# A helical minibinder on the strands of a single-stranded DNA-binding protein

The starting design is a 71-residue minibinder that lays its third and fourth helices across the β-strands of its target, a single-stranded DNA-binding protein from Pseudogymnoascus.

Target sequence: MFSRTILRAPRAFATTPLRAFSTTPARPLAKLQLIGHLAGAPELTATSTGSEIVKYSLATSSGPRDNRQTSWWNVAAFIEAGPRRDFLLALDKGTLVYVEGDARMDQYTDAEGKERRALNVVHRSVEILKRPTSSEE

Starting design: GDEYEELKRYLKSAKFDSEEEVEEALELIREISPKAAEIAKIFLYAYYEQGSEEILETMLKKLKEFFEEEQ

The predicted pose of the binder on its target:
């Protein structure tokens, strides 16, 4: 409802405070949708403050069939202990997944003092699209 | 309200053996909703590449959620 109202520029703009307050759908955002294979099993890791996060990497493929390129994506999930976290930790290397997340560009200084930028993905959701092929089955 | 159900029937019966067939499906979805076509694109190309039926089922789930949210 409100997104269509924003897109259609309803009249009486200046006198509609309910629309201005009830949600903030127009704020800037950086979202990613990724389909790729897990490069390894997701791992539970402690942050410097002792909080727990789950980290994993995705491999995505793009380009023509005769010249495929692989991109690698670092994903961090800030999920409390529970069934959602257990599901993520149970995924196997090579699983094809659909991931929704937020893109974050972090700056850091490398060992030589040079400023670098890294793209990190903050996990929002995952869906299994294809389990790894088992040679025993 | 039956736009999703008609689209679901089409997508389950369509073939995606070529990029042309993927683009044809995307054009049909785009006529219904450009946003729905953006959602579907990543899944249809993945299905063309990987062939997993879970890809199509996940796409349909996301499209269903999208049409329910637009109402």
């Amino acid at each position: 409802m409100f997104s269509r109202t924003i897109l259609r520029a309803p009249r009486a703009f200046a006198t509609t405070p309910l629309r201005a307050f009830s949600t903030t759908p127009a704020r800037p955002l950086a979202k990613l949708q990724l389909i790729g294979h897990l490069a390894g099993a997701p791992e539970l890791t402690a942050t410097s403050t002792g909080s727990e996060i789950v980290k994993y990497s995705l491999a995505t493929s793009s380009g023509p069939r005769d010249n495929r390129q692989t991109s690698w994506w670092n994903v961090a999930a800030f999920i409390e202990a529970g069934p959602r976290r257990d599901f993520l930790l149970a995924l196997d290397k090579g699983t094809l997944v659909y991931v929704e997340g937020d893109a974050r560009m972090d700056q850091y200084t490398d060992a030589e003092g040079k400023e670098r930028r890294a793209l990190n993905v903050v996990h929002r959701s995952v869906e299994i699209l294809k389990r790894p092929t088992s040679s025993e089955e | 309200g039956d736009e999703y159900e008609e689209l679901k029937r089409y997508l389950k019966s369509a073939k995606f053996d070529s990029e042309e067939e993927v683009e044809e499906a995307l054009e049909l979805i785009r006529e219904i909703s450009p946003k729905a076509a953006e959602i579907a694109k990543i899944f249809l190309y993945a299905y063309y590449e990987q062939g997993s039926e879970e890809i199509l089922e996940t796409m349909l789930k996301k499209l269903k959620e999208f049409f329910e949210e637009e109402q």

On helix 3, binder residues I42, F43 and A46 gather around target I35, while Y48 and E49 reach target R65 and R68, respectively. Binder Q50 and the loop residue S52 form hydrogen bonds with target K130 and L129. On helix 4, E54, I55 and T58 cover target L129, and K61 and K62 form salt bridges with target E127 and E100.

All structures and binding effects here are computed estimates that only experiments could confirm. Each mutant is compared with the baseline, the best design so far, and all mutations are in the binder.

## The connecting loop and helix 3

S52W is predicted to destabilize the complex. Tryptophan still rests against target K130 but gives up serine's hydrogen bond to the backbone of target L129. The binder shifts and its Q50 loses hold of target L96 and K130, losses that new salt bridges elsewhere apparently do not repay.

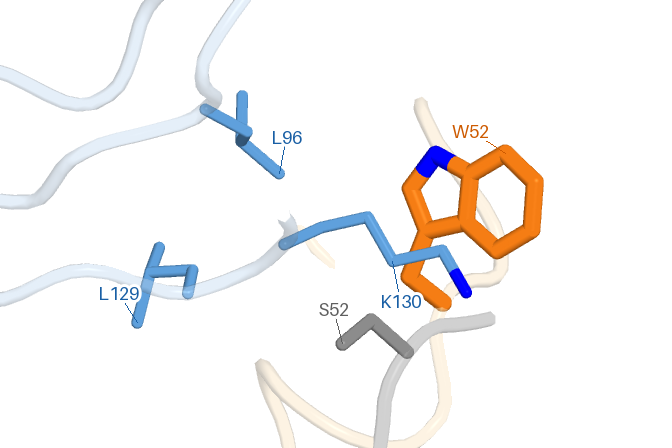
S52W beside target L96, L129 and K130, with the old side chain in gray, the new one in orange and target residues in blue. The close-ups each come from a single predicted structure, whose polar contacts are dashed; some don't hold up in repeat predictions, and the text doesn't count them.

The calculation strongly disfavors F43D. Phenylalanine lies against target I35 and Y98, whereas the mutant cannot be placed reliably. Burying a carboxylate on this nonpolar patch would probably strip it of water without supplying a partner charge.

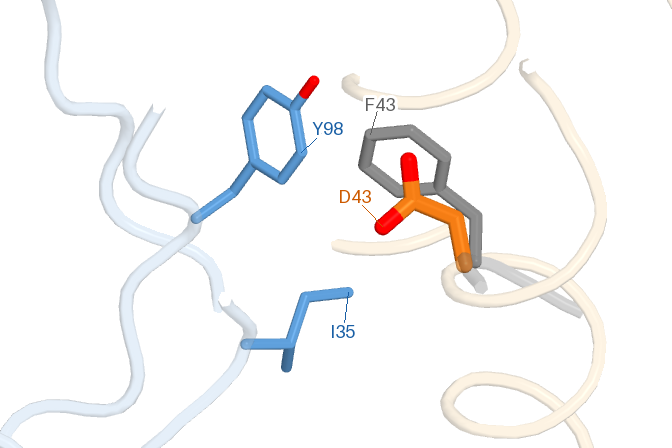
F43D laid onto the baseline pose, with target I35 and Y98.

A14V/I29V leaves the predicted stability essentially unchanged and is not kept. Although the binder shifts, neither position makes lasting contact with the target before or after.

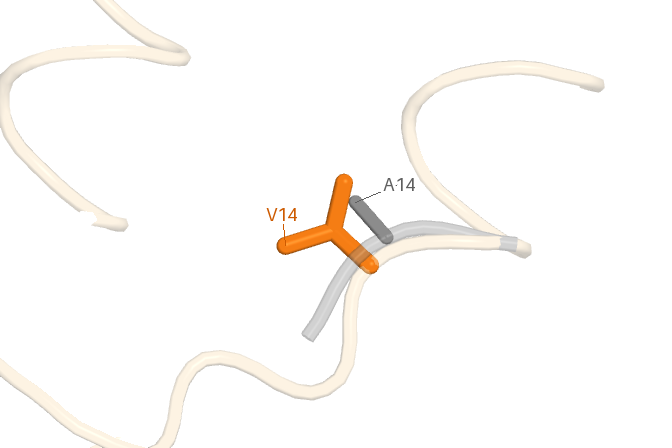
A14V, with the old binder laid onto the new pose and no target residue near enough to draw.

## The helices over target I35 and L129

I42L/E54R is computed to be favorable and becomes the baseline. Where isoleucine touched target L34 and I35, leucine meets Q33, I35 and Y98. Arginine keeps the contact with target L129 and adds a hydrogen bond to the backbone of I128, despite the like charge of target R131 nearby. Either mutation, or both, could supply the gain.

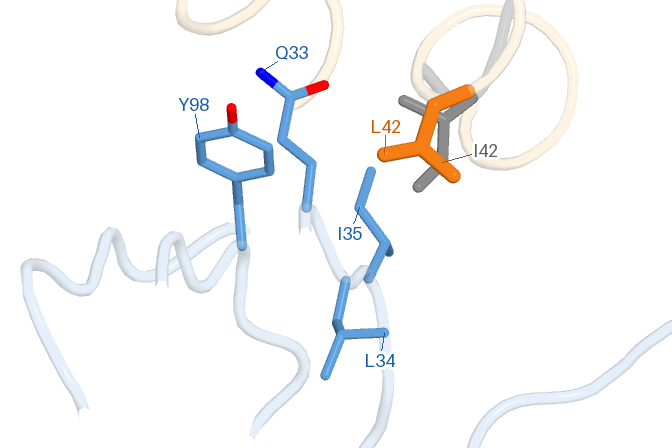
I42L among target Q33, L34, I35 and Y98, with the old binder laid onto the new pose.

F43L/E70W is predicted to destabilize the complex greatly. Leucine retains target I35 and Y98 and reaches L129, but binder L42, A46 and E49 lose contact with target Y98, I35 and R68, respectively. Position 70, previously free, only grazes target F21. The phenyl ring may help seat helix 3, though the pair does not isolate its effect.

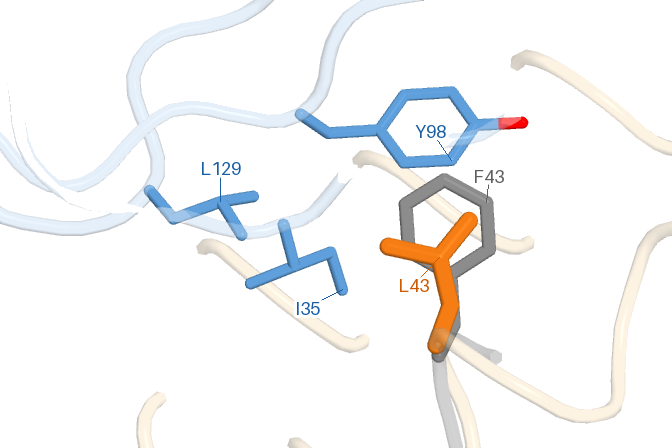
F43L with target I35, Y98 and L129, the old binder laid onto the new pose.

## Around target L96 and K130

S52D is strongly disfavored by the calculation. Aspartate stays against target K130, but the hydrogen bond to the target L129 backbone disappears, as does the one from binder Q50 to K130. Unlike serine, a charged aspartate side chain cannot donate a hydrogen bond, which may contribute.

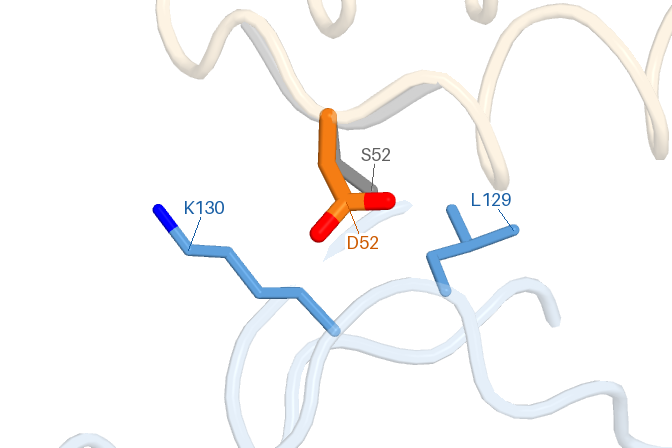
S52D near target L129 and K130, with the old binder laid onto the new pose.

Q50Y/S52W is predicted to stabilize the complex, and both mutations are carried forward. The old hydrogen bonds at both positions go, but tyrosine spans target L96 and a new partner, H37, while tryptophan lies against target K130. Binder K62 also gains a salt bridge to target E127. Since S52W alone is disfavored in the starting design, its effect may depend on its neighbors, or tyrosine may outweigh its cost.

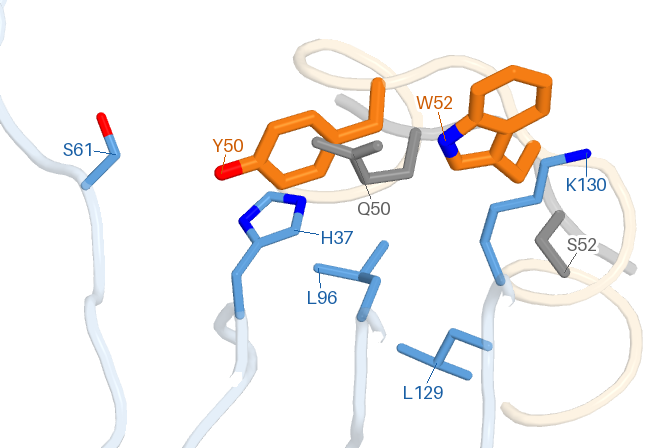
Q50Y/S52W with target H37, S61, L96, L129 and K130.

L28F/Y50E is computed to be highly unfavorable. No dependable binding arrangement emerges. Binder L28 has no lasting target contact in the baseline, so the likelier cause is the exchange of a ring for a charge against target H37 and L96, although L28F could disturb the fold.

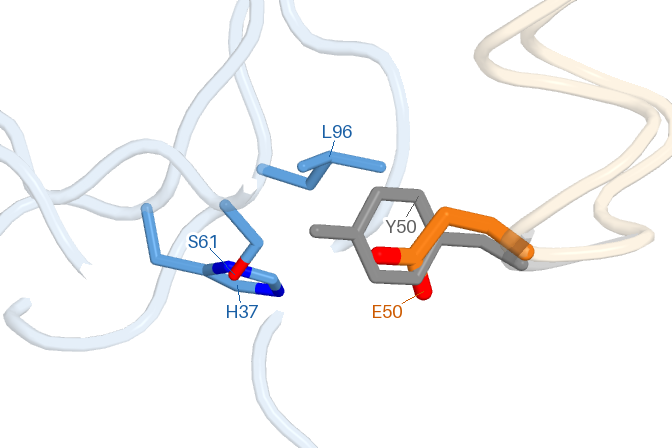
Y50E beside target H37, S61 and L96.

## Target Y98 and its acidic neighbors

The calculation heavily disfavors E31W/F43L. Position 31 stays off the target, while leucine keeps target Y98 but loses I35. Binder L42 and A46 again lose contacts, and Y50 leaves target H37. The recurring losses suggest that leucine, though hydrophobic, lacks the shape to hold this helix in place.

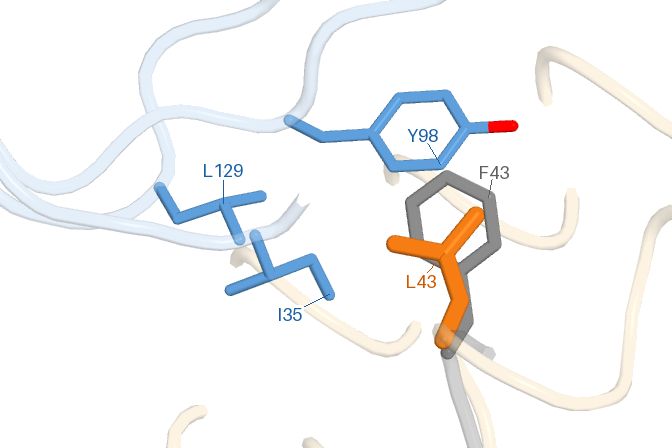
F43L near target I35, Y98 and L129, with the old binder laid onto the new pose.

K62R/E70Y is computed to be unfavorable. Arginine reproduces lysine's packing against target Y98 and its salt bridges with E100 and E127, and position 70 remains unengaged. The contacts do not explain the decline.

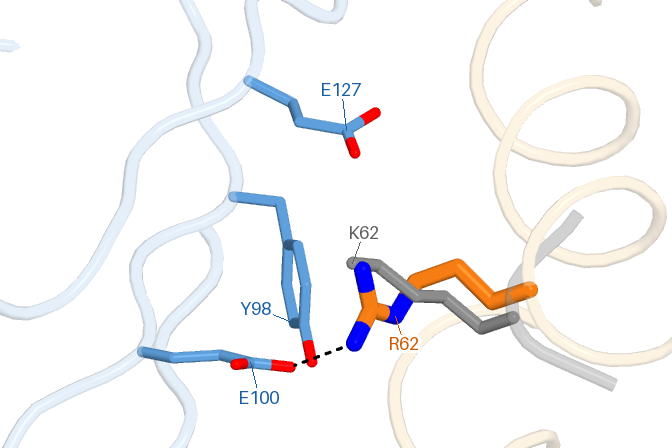
K62R with target Y98, E100 and E127.

## From the end of helix 3 into helix 4

For W52D, the prediction is a large destabilization. Tryptophan's packing against target K130 gives way to a complex too uncertain to interpret. A broad ring can cover a lysine's hydrocarbon stem, which a short carboxylate probably does poorly.

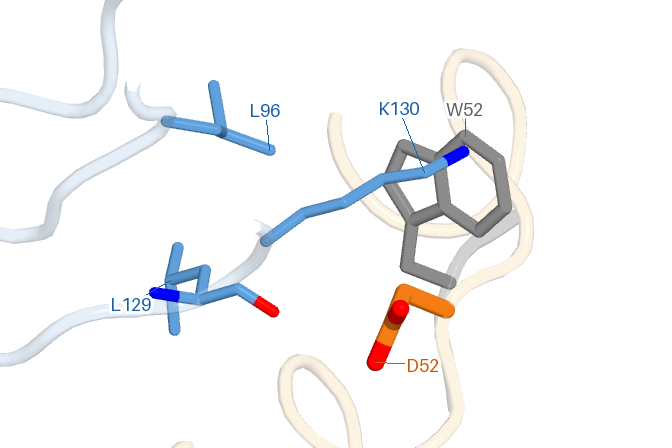
W52D beside target L96, L129 and K130.

E31G/Y50E is sharply disfavored by the calculation. Again the binder cannot be placed reliably without the tyrosine that covers target H37 and L96. Binder E31 lies outside the interface, but glycine there could also weaken helix 2.

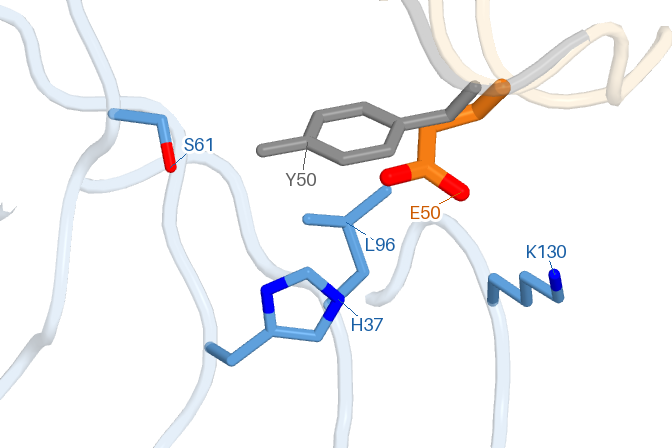
Y50E with target H37, S61, L96 and K130.

T58V is favored by the calculation and joins the baseline. Valine touches target E127 and L129 as threonine does, but replaces a hydroxyl with a methyl, plausibly a better match for the leucine. Target E127 also trades its salt bridge with binder K62 for one with R54.

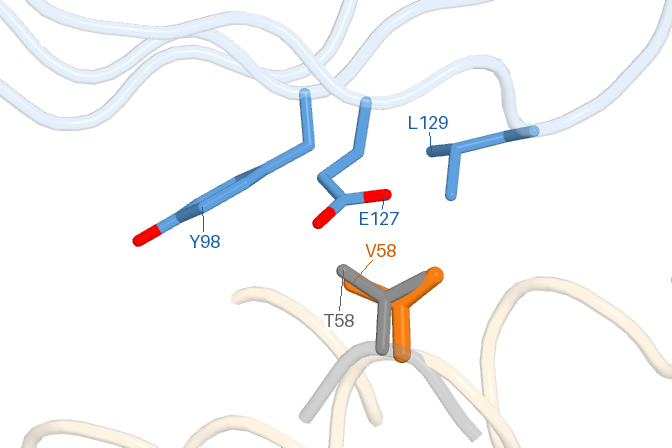
T58V among target Y98, E127 and L129.

On this baseline, W52D is predicted to destabilize the complex. Aspartate still touches target K130 but forms no salt bridge with it, and target E127 returns from binder R54 to K62. A new backbone hydrogen bond between binder Y50 and target K130 seems insufficient to offset the lost ring.

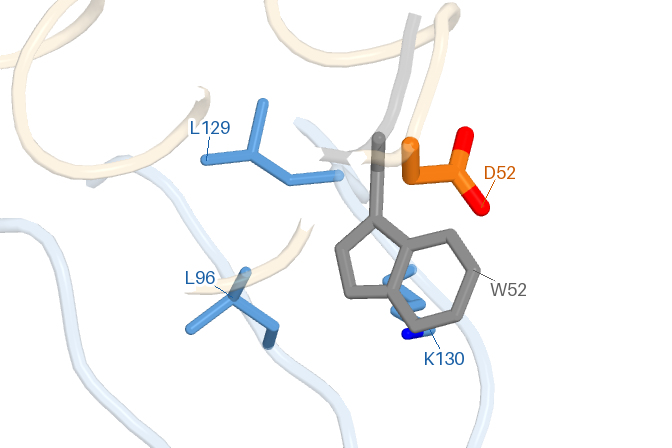
W52D with target L96, L129 and K130.

D2R/W52D is computed to be very unfavorable. Position 2 stays clear of the target, and position 52 keeps its contact with target K130. The penalty exceeds that of W52D alone, for reasons the contacts do not reveal.

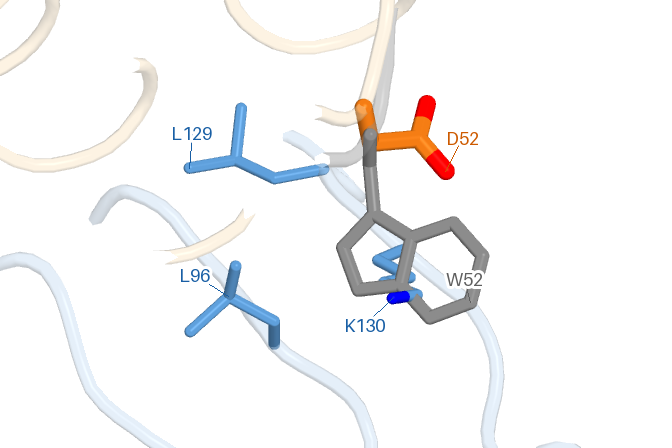
W52D near target L96, L129 and K130.

The calculation disfavors Y10R/W52D. Neither residue at position 10 engages the target. As with W52D alone, aspartate meets target K130 and target E127 switches from binder R54 to K62, so the loop mutation probably accounts for the result.

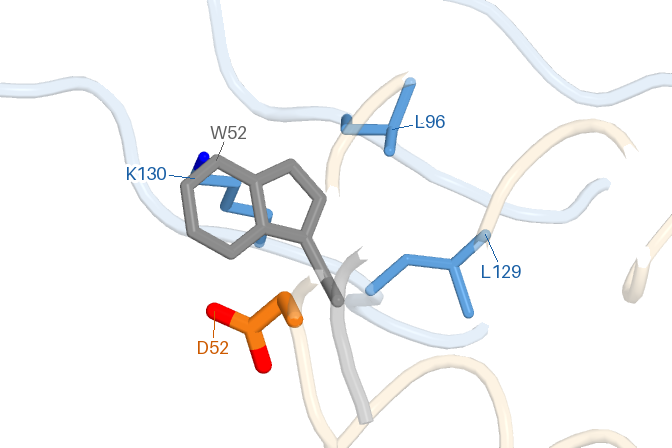
W52D alongside target L96, L129 and K130.

Y50E/K62M is predicted to destabilize the complex severely. The mutant has no reliable placement. It removes both the ring against target H37 and L96 and the charge paired with target E100, and their shares cannot be separated.

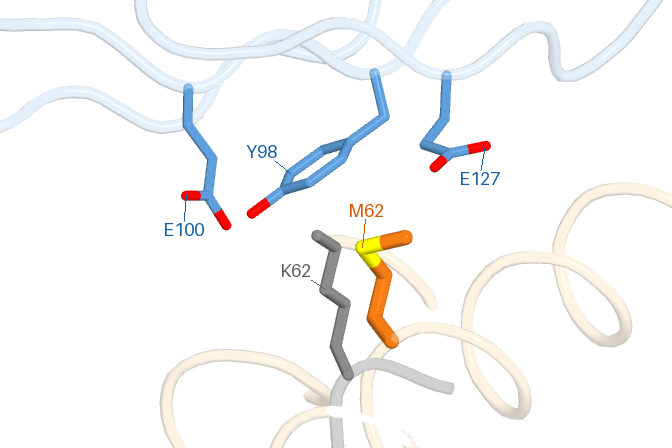
K62M beside target Y98, E100 and E127.

## The whole interface

The best design overall carries I42L/Q50Y/S52W/E54R/T58V and is strongly favored by the calculation over the start, with a confidently modelled interface.

Final design: GDEYEELKRYLKSAKFDSEEEVEEALELIREISPKAAEIAKLFLYAYYEYGWERILEVMLKKLKEFFEEEQ

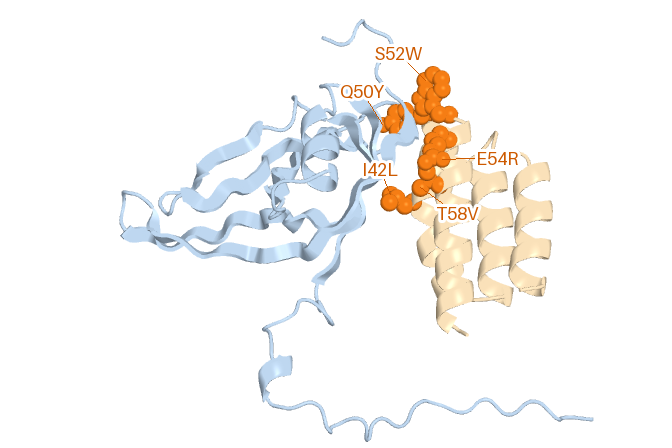
The final complex, with the target in pale blue, the binder in pale orange and side chains that differ from the start as orange spheres.

The predictions favor a nonpolar center: binder L42, an aromatic F43 and a small A46 over the patch formed by target I35 and Y98, with I55 and V58 against target L129. At position 58, valine is preferred to the similarly shaped but polar threonine. Next to this center they favor the aromatic pair Y50 and W52, taken together, against target H37, L96 and K130.

Complementary charges border the favored interface. Binder R54 and K61 pair with target E127, binder K62 with target E100, and binder E49 with target R68, though their separate contributions are untested.

The calculations argue against aspartate at 43 or 52, even with a target lysine beside the latter. Leucine at 43 and glutamate at 50 also look best avoided, although each appears only in double mutants. No mutant that alters a position away from the interface brings a predicted gain.